Researcher: An arginine stands on a loop at this site, with more arginines nearby. The target is a C_GCAxxG_C_C family protein from the PVC group, possibly a single domain of it, and the design is a 94-residue minibinder.

Target: MPIQKVLTAYTQERLNCAQSVLRGFQDKTGISQEAIDEARAFGGGRAYEGRCGALYAALELIKSSQAKEAMIHTFIQQAGSDKCREIRKIGKLKCIDCVRLAAEELVKLSDTNFIQ

Starting binder: GAVFSSSSSSYEALRDFLDMLKSMIEDLELEDKEGKKVLKIIKKFLDNGTMSRSSFRSIKSFMRKNNLAYMLEDYIKYDLKDEEDREFFRELAN

Structure prediction before any mutation:
Amino acid sequence: MPIQKVLTAYTQERLNCAQSVLRGFQDKTGISQEAIDEARAFGGGRAYEGRCGALYAALELIKSSQAKEAMIHTFIQQAGSDKCREIRKIGKLKCIDCVRLAAEELVKLSDTNFIQ
Amino acid sequence: GAVFSSSSSSYEALRDFLDMLKSMIEDLELEDKEGKKVLKIIKKFLDNGTMSRSSFRSIKSFMRKNNLAYMLEDYIKYDLKDEEDREFFRELAN
């Protein structure tokens, strides 16, 4: 189950939020270990303009622009923002909840929405 | 000795890092006796801006025991934009 793999990566494999999302969907998408290693740079709000690392990683796995926009909108609606430090300040979701949210929304997408 | 920010950017970076660590301790439910002690040290810093070198070494030891040392390494490597702040964190971590 990709969601469980994401959470295990985050809680037990010492992967950051971005890496955890990529790791949990690695079998489904074929994303390389090198890409997962490089995603270390984008945890902790280091992605584009402070973007949440879990959201960043989810967007990297999505091919469809429409599905990407839906993911961003979901984070704004449920977490209060798409930016890591704002989410943490707002406090509606913990970082682990953002990782789970990314994974839950990704599993809802049909295979044609994923990069591959 | 006491650890105090040498500049406002270094102080804000330390606040930011410790807030991230606090969130991780909570996410991983590492709130045993030592975890609660670390959270208390972090709260004191966030409230009062005070951090002793021994308190920071306690935080570092806790992170190492719980395989979280990568968080500090990553923060220095990726989050800090100038060398002055990196030097501050490296000295603080020693």

How do they meet?

Modeller: Every structure and binding outcome here is a prediction, with no measurement behind it. The binder's first helix lies against target Tyr10, Thr11, Ile96, Arg85 and Arg88. Its fourth helix and the stretch just before it meet that loop arginine, Arg14, along with target Arg40, Ala41, Arg46 and Arg85. Each candidate is compared with the parent sequence, the best design so far, and its changes carry forward only if it improves on that.

Researcher: Take Met20Glu with Asp27Tyr, both in the first helix. Binder Met20 grazes target Gly44, Arg85 and Arg88, while Asp27 hydrogen-bonds to target Tyr10 and the Ile96 backbone. What happens?

Modeller: Predicted affinity falls sharply, and the binder has no reliable placement. Tyrosine may fit poorly where a small acid accepted hydrogen bonds, but the two changes cannot be separated.

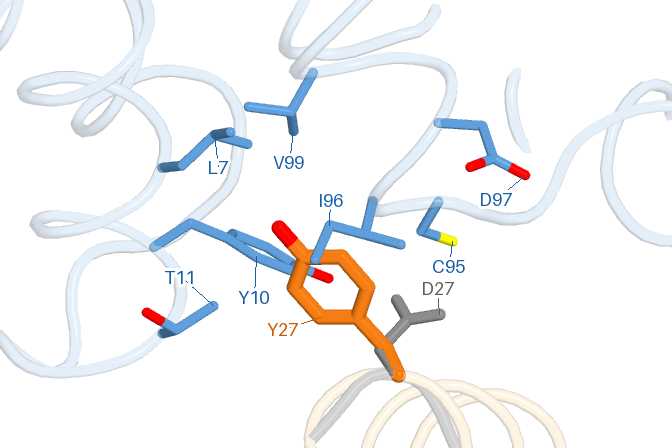
Asp27Tyr laid onto the parent's pose near target Tyr10, Cys95 and Ile96, with the old side chain gray, the new one orange and target residues blue. The close-ups each come from a single predicted structure, whose polar contacts are dashed; only those that persist from model to model count as bonds in the text.

Researcher: What about Met24Phe with Asp74Asn? Met24, in the first helix, rests against target Tyr10, and Asp74, in the fourth, forms a salt bridge with target Arg40.

Modeller: The pair is predicted to destabilize the complex greatly. The docking is too uncertain to read contacts from. Asparagine lacks the charge for a salt bridge, and a rigid ring may not suit position 24, so either could contribute.

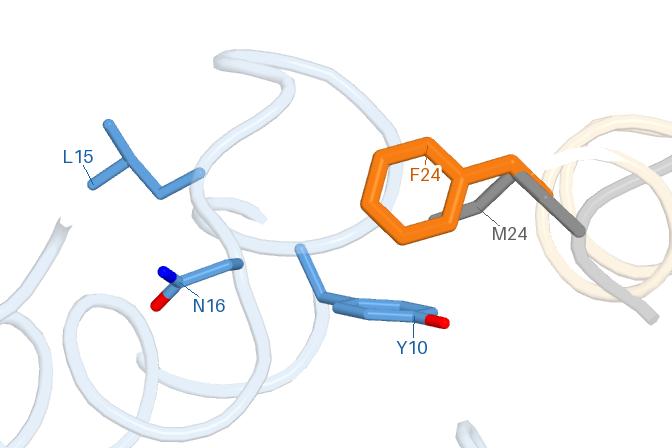
Met24Phe beside target Tyr10, Leu15 and Asn16.

Researcher: Leu68, in the binder's fourth helix, only brushes target Arg14. How does Leu68Tyr fare?

Modeller: It is less likely to bind, by the model. Tyr68 finds no lasting target contact. Binder Met24 and Asp27 stop packing against target Tyr10 while Leu28 starts, which suggests the larger ring shifts the neighboring helix.

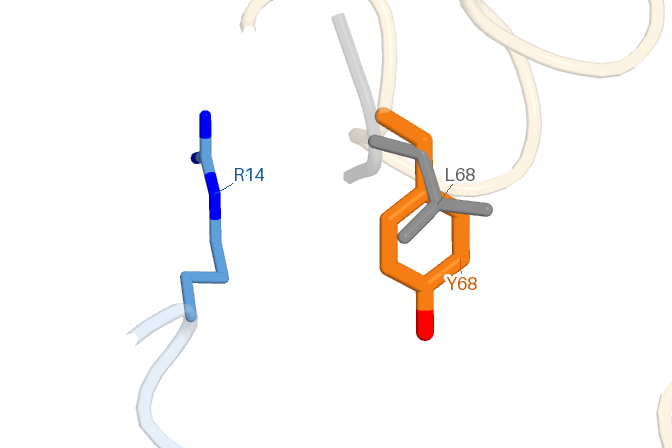
Leu68Tyr near target Arg14.

Researcher: Consider Asp27Glu with Tyr70Arg. Asp27 bonds to target Tyr10 and Ile96, and Tyr70, in the fourth helix, lies against target Arg14.

Modeller: Predicted affinity decreases steeply, with no dependable binding geometry. Glutamate may overreach the aspartate's partners, or the new arginine may repel target Arg14.

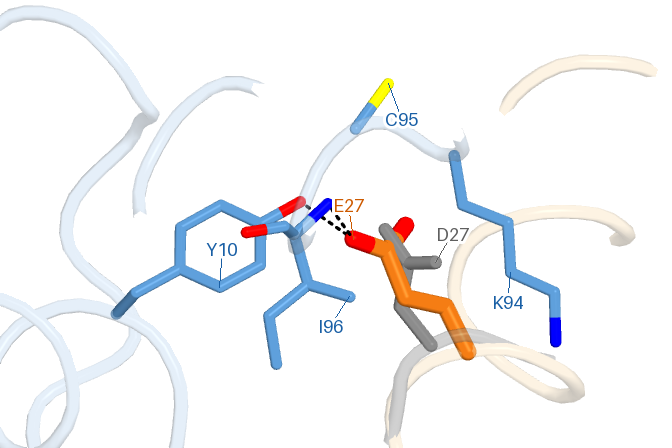
Asp27Glu among target Tyr10, Lys94, Cys95 and Ile96.

Researcher: And Ser8Pro, Ala13His, Met20Gln and Tyr78Phe together? Ser8 and Ala13 have no steady target contact, Met20 sits at the fringe, and Tyr78, in the fourth helix, leans on target Arg40, Ala41 and Arg46.

Modeller: This candidate is predicted to stabilize the complex and becomes the parent sequence. Pro8 and His13 stay clear of the target, Gln20 remains peripheral, and Phe78 keeps the same neighbors. The hydroxyl at 78 seems dispensable, but the contacts do not explain the gain or single out a change.

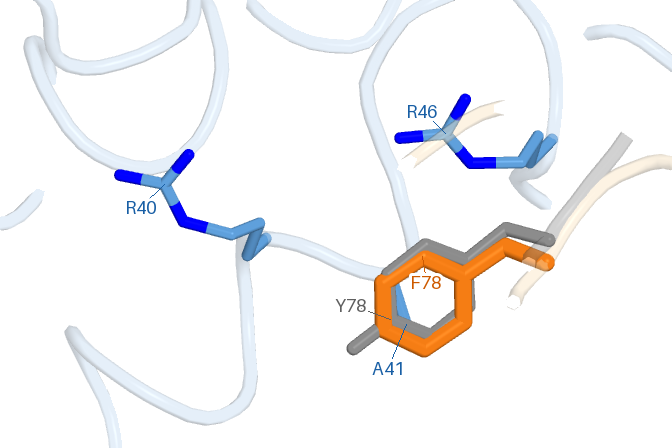
Tyr78Phe against target Arg40, Ala41 and Arg46.

Researcher: What does Asp27Gln do alone? Asp27 now touches target Cys95 as well as bonding to Tyr10 and the Ile96 backbone.

Modeller: Predicted affinity falls. Gln27 lies along target Lys94, Cys95 and Ile96 and bonds to the backbone of the last two, but loses Tyr10. A short acid probably bridges both sides of this spot better than a longer, neutral amide.

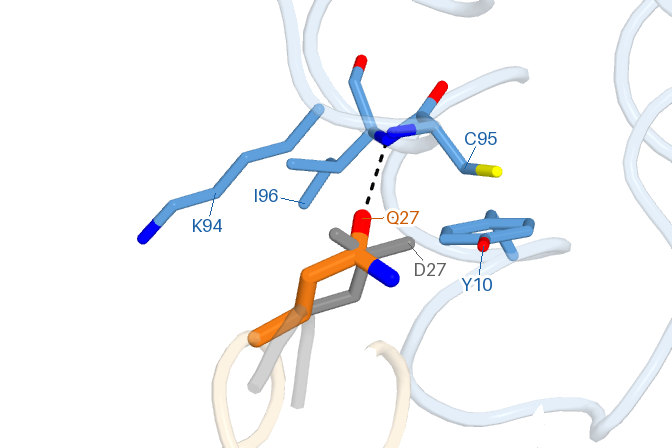
Asp27Gln with target Tyr10, Lys94, Cys95 and Ile96.

Researcher: Suppose we combine Asp19Gln, Met24Ser, Asp27Tyr and Tyr70Trp. Asp19 pairs with target Arg88, Met24 and Asp27 meet target Tyr10, and Tyr70 meets target Arg14.

Modeller: The binder is far less likely to bind, by the model, and no trustworthy arrangement emerges. Removing two acids while reshaping the packing plausibly disturbs too much at once.

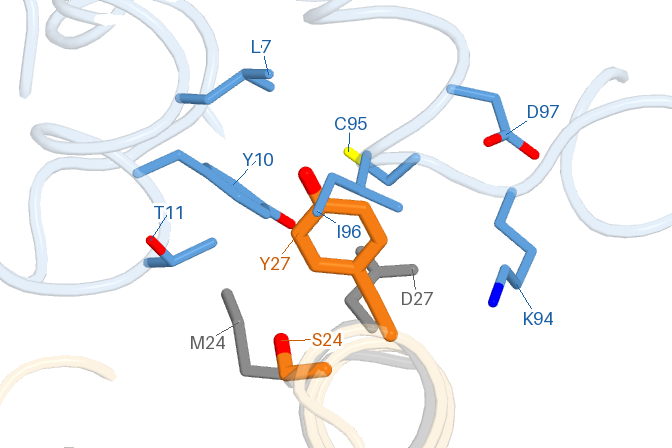
Asp27Tyr and Met24Ser laid onto the parent's pose near target Tyr10, Thr11 and Ile96.

Researcher: How about Asp16Ser, Glu26Arg, Leu28Phe and Asp74Pro? Asp16 forms salt bridges with target Arg85 and Arg88, and Asp74 with target Arg40. Glu26 skims target Lys94, and Leu28 touches target Thr11 and Arg14.

Modeller: A large decrease in predicted affinity follows, and the binder's position becomes uncertain. Three acids disappear opposite a basic surface, and proline may distort the fourth helix, though no single cause is established.

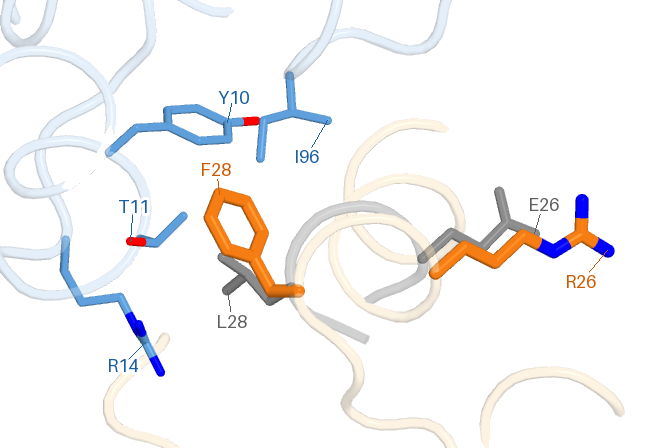
Leu28Phe and Glu26Arg laid onto the parent's pose near target Tyr10, Thr11, Arg14 and Ile96.

Researcher: Binder Met24 simply rests against target Tyr10. What comes of Met24Arg?

Modeller: Predicted affinity rises, and Arg24 joins the parent sequence. It retains the Tyr10 packing and hydrogen-bonds to the backbone of target Tyr10, Arg14 and Leu15. Binder Tyr70 also gains a bond to the Arg14 backbone. Arginine's long stem probably stands in for methionine while its tip donates to backbone carbonyls, which would explain how a positive residue suits so basic a site.

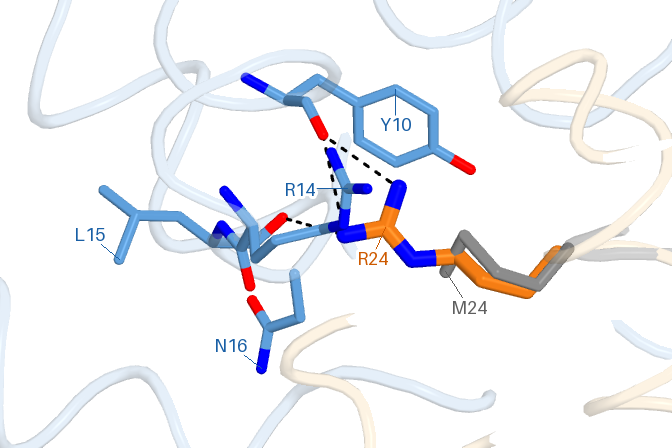
Met24Arg beside target Tyr10, Arg14, Leu15 and Asn16.

Researcher: Now take Asn67Arg with Asp79Glu. Asn67, in a binder loop, is by now only lightly touching target Arg14. Asp79, in the fourth helix, forms salt bridges with target Arg46 and Arg85.

Modeller: The candidate is more likely to bind, by the model, so both changes carry forward. Arg67 bonds to the target Gln12 backbone and lies against Arg14 despite their like charges. Glu79 keeps both salt bridges, perhaps at a more comfortable reach. Either change could account for the gain.

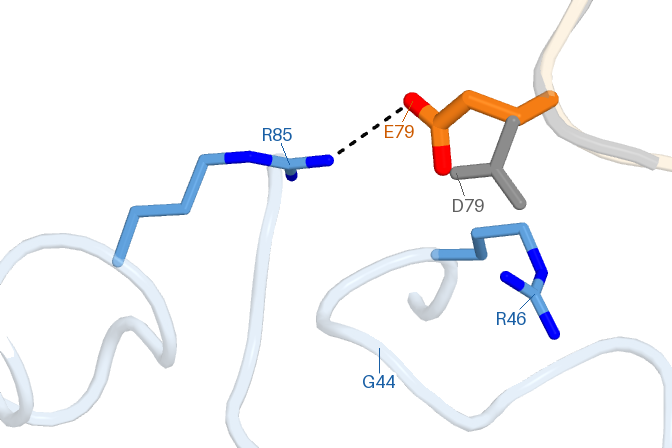
Asp79Glu near target Gly44, Arg46 and Arg85.

Researcher: What about Arg24Phe, given that Arg24 touches target Tyr10 and bonds to the backbone there and at Arg14 and Leu15?

Modeller: It is predicted to destabilize the complex severely. Phe24 still contacts Tyr10, but its side chain cannot make those bonds. New packing of binder Leu28 against target Tyr10, and of binder Tyr70 against target Arg40, apparently cannot compensate.

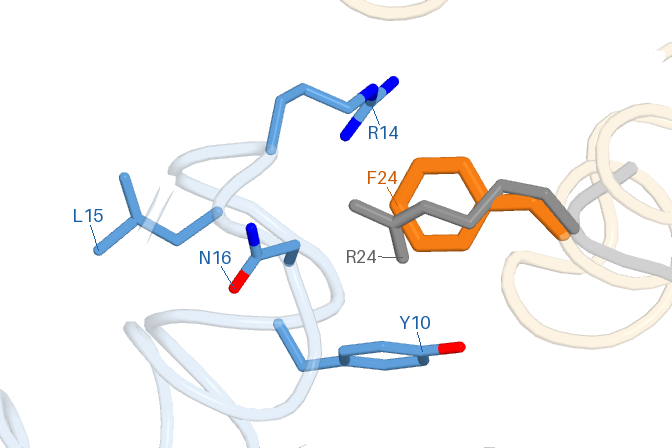
Arg24Phe beside target Tyr10, Arg14, Leu15 and Asn16.

Researcher: And Arg24Lys with Phe78Tyr? Arg24 makes those backbone bonds, and Phe78 sits against target Arg40, Ala41 and Arg46.

Modeller: Predicted affinity decreases. Lys24 keeps the Tyr10 packing but bonds only to the target Leu15 backbone, while Tyr78 has the same neighbors as before. Lysine's single amine probably cannot span the carbonyls as arginine does, though the restored hydroxyl may also matter.

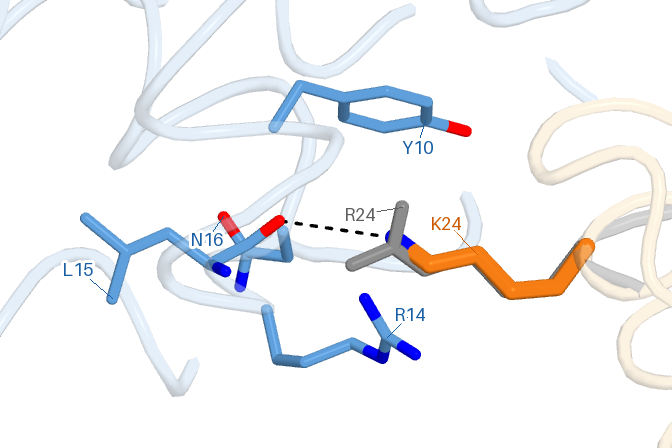
Arg24Lys beside target Tyr10, Arg14, Leu15 and Asn16.

Researcher: What do Gln20Asp and Phe78Glu do? Gln20 is just within reach of target Gly44, Arg85 and Arg88, and Phe78 covers target Arg40, Ala41 and Arg46.

Modeller: Together they are predicted to destabilize the complex. Asp20 only skims Gly44 and Arg88, Glu78 loses Arg40, and neither forms a salt bridge. Nearby arginines seem not to be enough to reward an acid, and position 78 may need a broad ring.

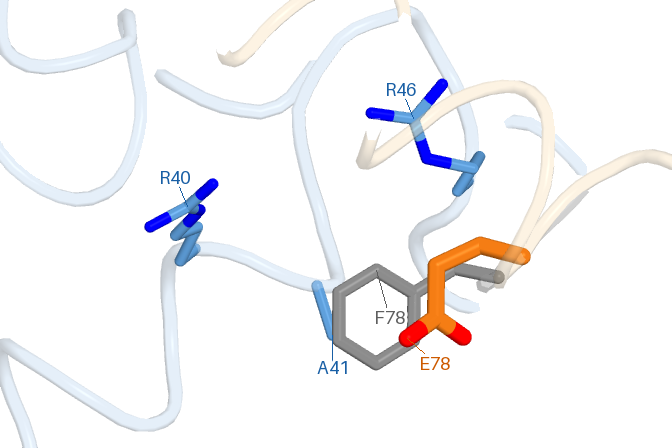
Phe78Glu with target Arg40, Ala41 and Arg46.

Researcher: Consider Asp19Val, Arg24Ala, Asp27Ser and Asp74Phe. The old residues bond, respectively, to target Arg88, the backbone around Arg14, Tyr10 and Ile96, and Arg40.

Modeller: Predicted affinity falls a long way, and no credible docking remains. Polar anchors vanish from both helices, which is probably more than the interface can absorb.

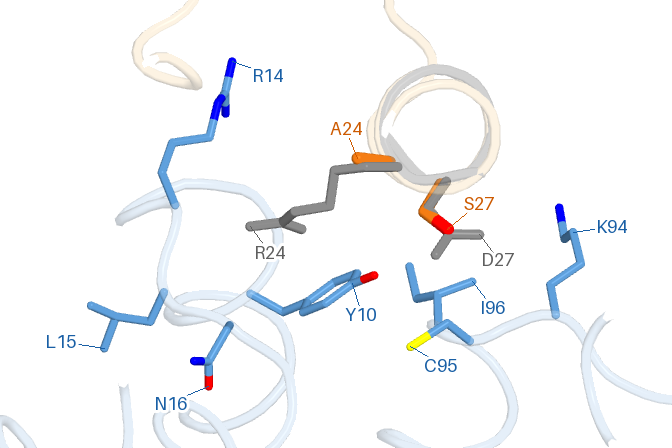
Asp27Ser and Arg24Ala laid onto the parent's pose near target Tyr10, Arg14, Leu15 and Ile96.

Researcher: How do Leu28Trp, Asn66Leu, Phe78Met and Glu79Asp fare? Leu28 touches target Thr11 and Arg14, and Asn66, in the third helix, bonds to Arg14 through its own backbone. Phe78 meets target Arg40, Ala41 and Arg46, and Glu79 pairs with Arg46 and Arg85.

Modeller: By the model, this candidate is much less likely to bind. Leu66 and Asp79 preserve the earlier bonds, but Met78 loses Arg40. Trp28 lies against Tyr10 and Arg14 and bonds to the Tyr10 backbone, while binder Arg24 loses Tyr10 entirely, along with its bond to Arg14. Tryptophan may be crowding it out, although that change is not isolated.

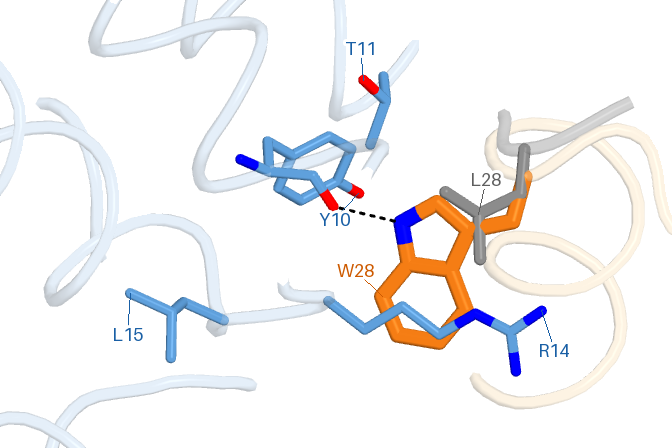
Leu28Trp among target Tyr10, Thr11, Arg14 and Leu15.

Researcher: What of Tyr70Phe with Asp74Phe? Tyr70 touches target Arg14 and bonds to its backbone, and Asp74 pairs with target Arg40.

Modeller: The pair is predicted to destabilize the complex strongly. Each ring touches the same arginine as its predecessor, but the hydrogen bond and salt bridge are gone, as is binder Arg24's bond to Arg14. Packing seems a poor substitute for these polar links.

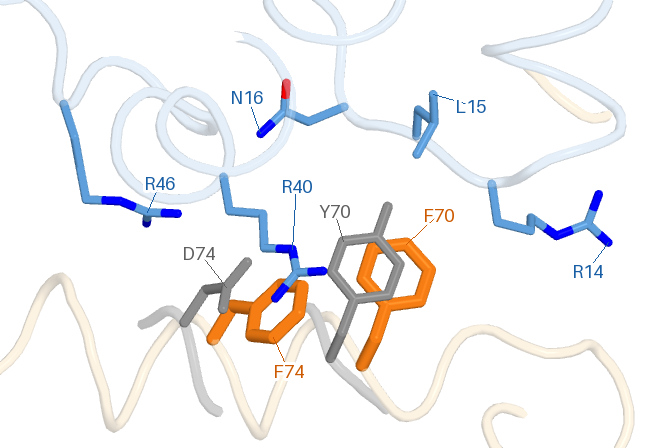
Tyr70Phe and Asp74Phe near target Arg14, Asn16, Arg40 and Arg46.

Researcher: And Asp74Gly alone, replacing that partner of target Arg40?

Modeller: Predicted affinity decreases markedly. Gly74 hardly reaches Arg40, and binder Arg24 again loses its bond to target Arg14. The missing salt bridge is a likely cause, and glycine may also loosen the helix.

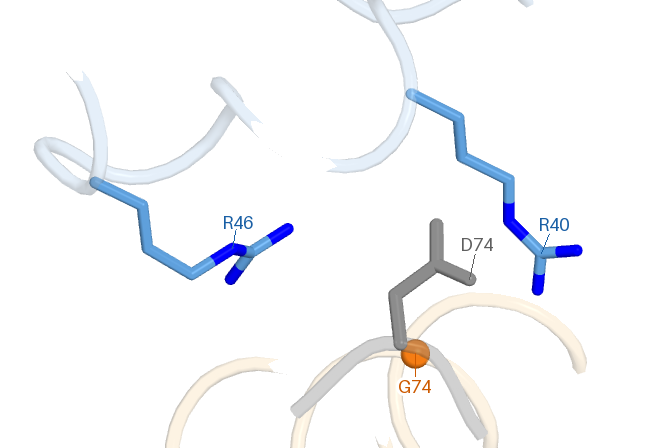
Asp74Gly near target Arg40 and Arg46.

Researcher: Binder Arg67 bonds to the target Gln12 backbone and lies against target Arg14. What does Arg67Met do?

Modeller: Predicted affinity is essentially unchanged, so the parent sequence keeps arginine. Met67 retains the Arg14 packing. Losing the hydrogen bond may be offset by relief from charge repulsion.

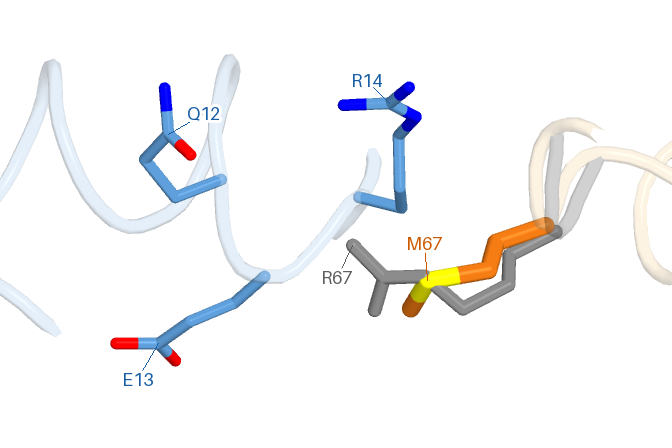
Arg67Met near target Gln12, Glu13 and Arg14.

Researcher: What about Asp27Tyr by itself? Asp27 still links target Tyr10 with the Ile96 backbone.

Modeller: There is a steep fall in predicted affinity. Tyr27 lies along target Lys94, Cys95 and Ile96 and bonds to the Cys95 backbone, leaving Tyr10 behind. Binder Arg24 and Arg67 also lose their bonds to target Arg14 and Gln12, respectively, suggesting that the bulky ring unsettles the wider interface.

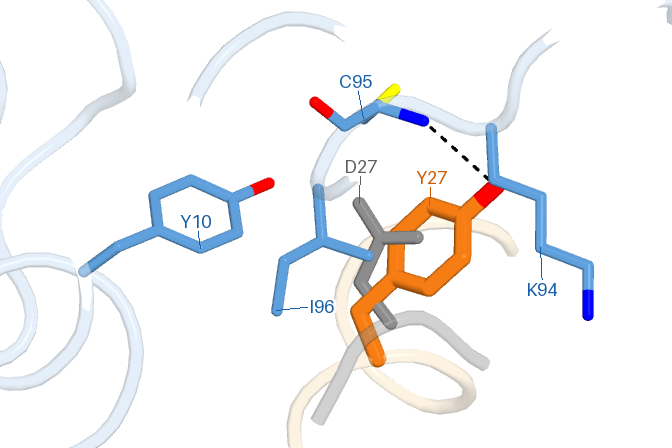
Asp27Tyr with target Tyr10, Lys94, Cys95 and Ile96.

Researcher: Which design comes out best?

Modeller: The one carrying Ser8Pro, Ala13His, Met20Gln, Met24Arg, Asn67Arg, Tyr78Phe and Asp79Glu. Its interface is confidently modelled, and its predicted affinity rises far above that of the starting binder.

Final binder: GAVFSSSPSSYEHLRDFLDQLKSRIEDLELEDKEGKKVLKIIKKFLDNGTMSRSSFRSIKSFMRKNRLAYMLEDYIKFELKDEEDREFFRELAN

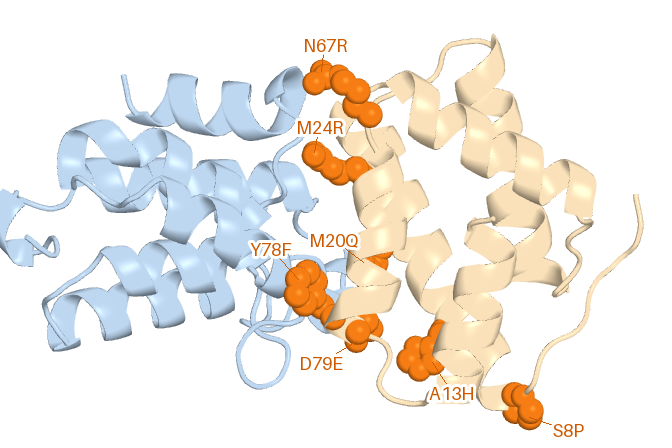
The whole final complex, with the target pale blue, the binder pale orange and side chains that differ from the start as orange spheres.

Researcher: So what does this target want from a binder?

Modeller: The predictions favor arginine at binder position 24, bonding to the target backbone around Arg14, a short acid at 27 linking target Tyr10 and Ile96, and an acid at 74 facing target Arg40. Single changes support all three.

With less direct evidence, they favor acids at binder positions 16, 19 and 79 for target Arg85, Arg88 and Arg46. Leucine at 28 and tyrosine at 70 sit against target Arg14, and phenylalanine at 78 covers target Arg40, Ala41 and Arg46. Position 67 accepts either arginine or methionine.

The predictions argue against aromatic rings at binder positions 24, 27 and 68, against removing acids that form salt bridges, and against adding acids merely because a target arginine is near.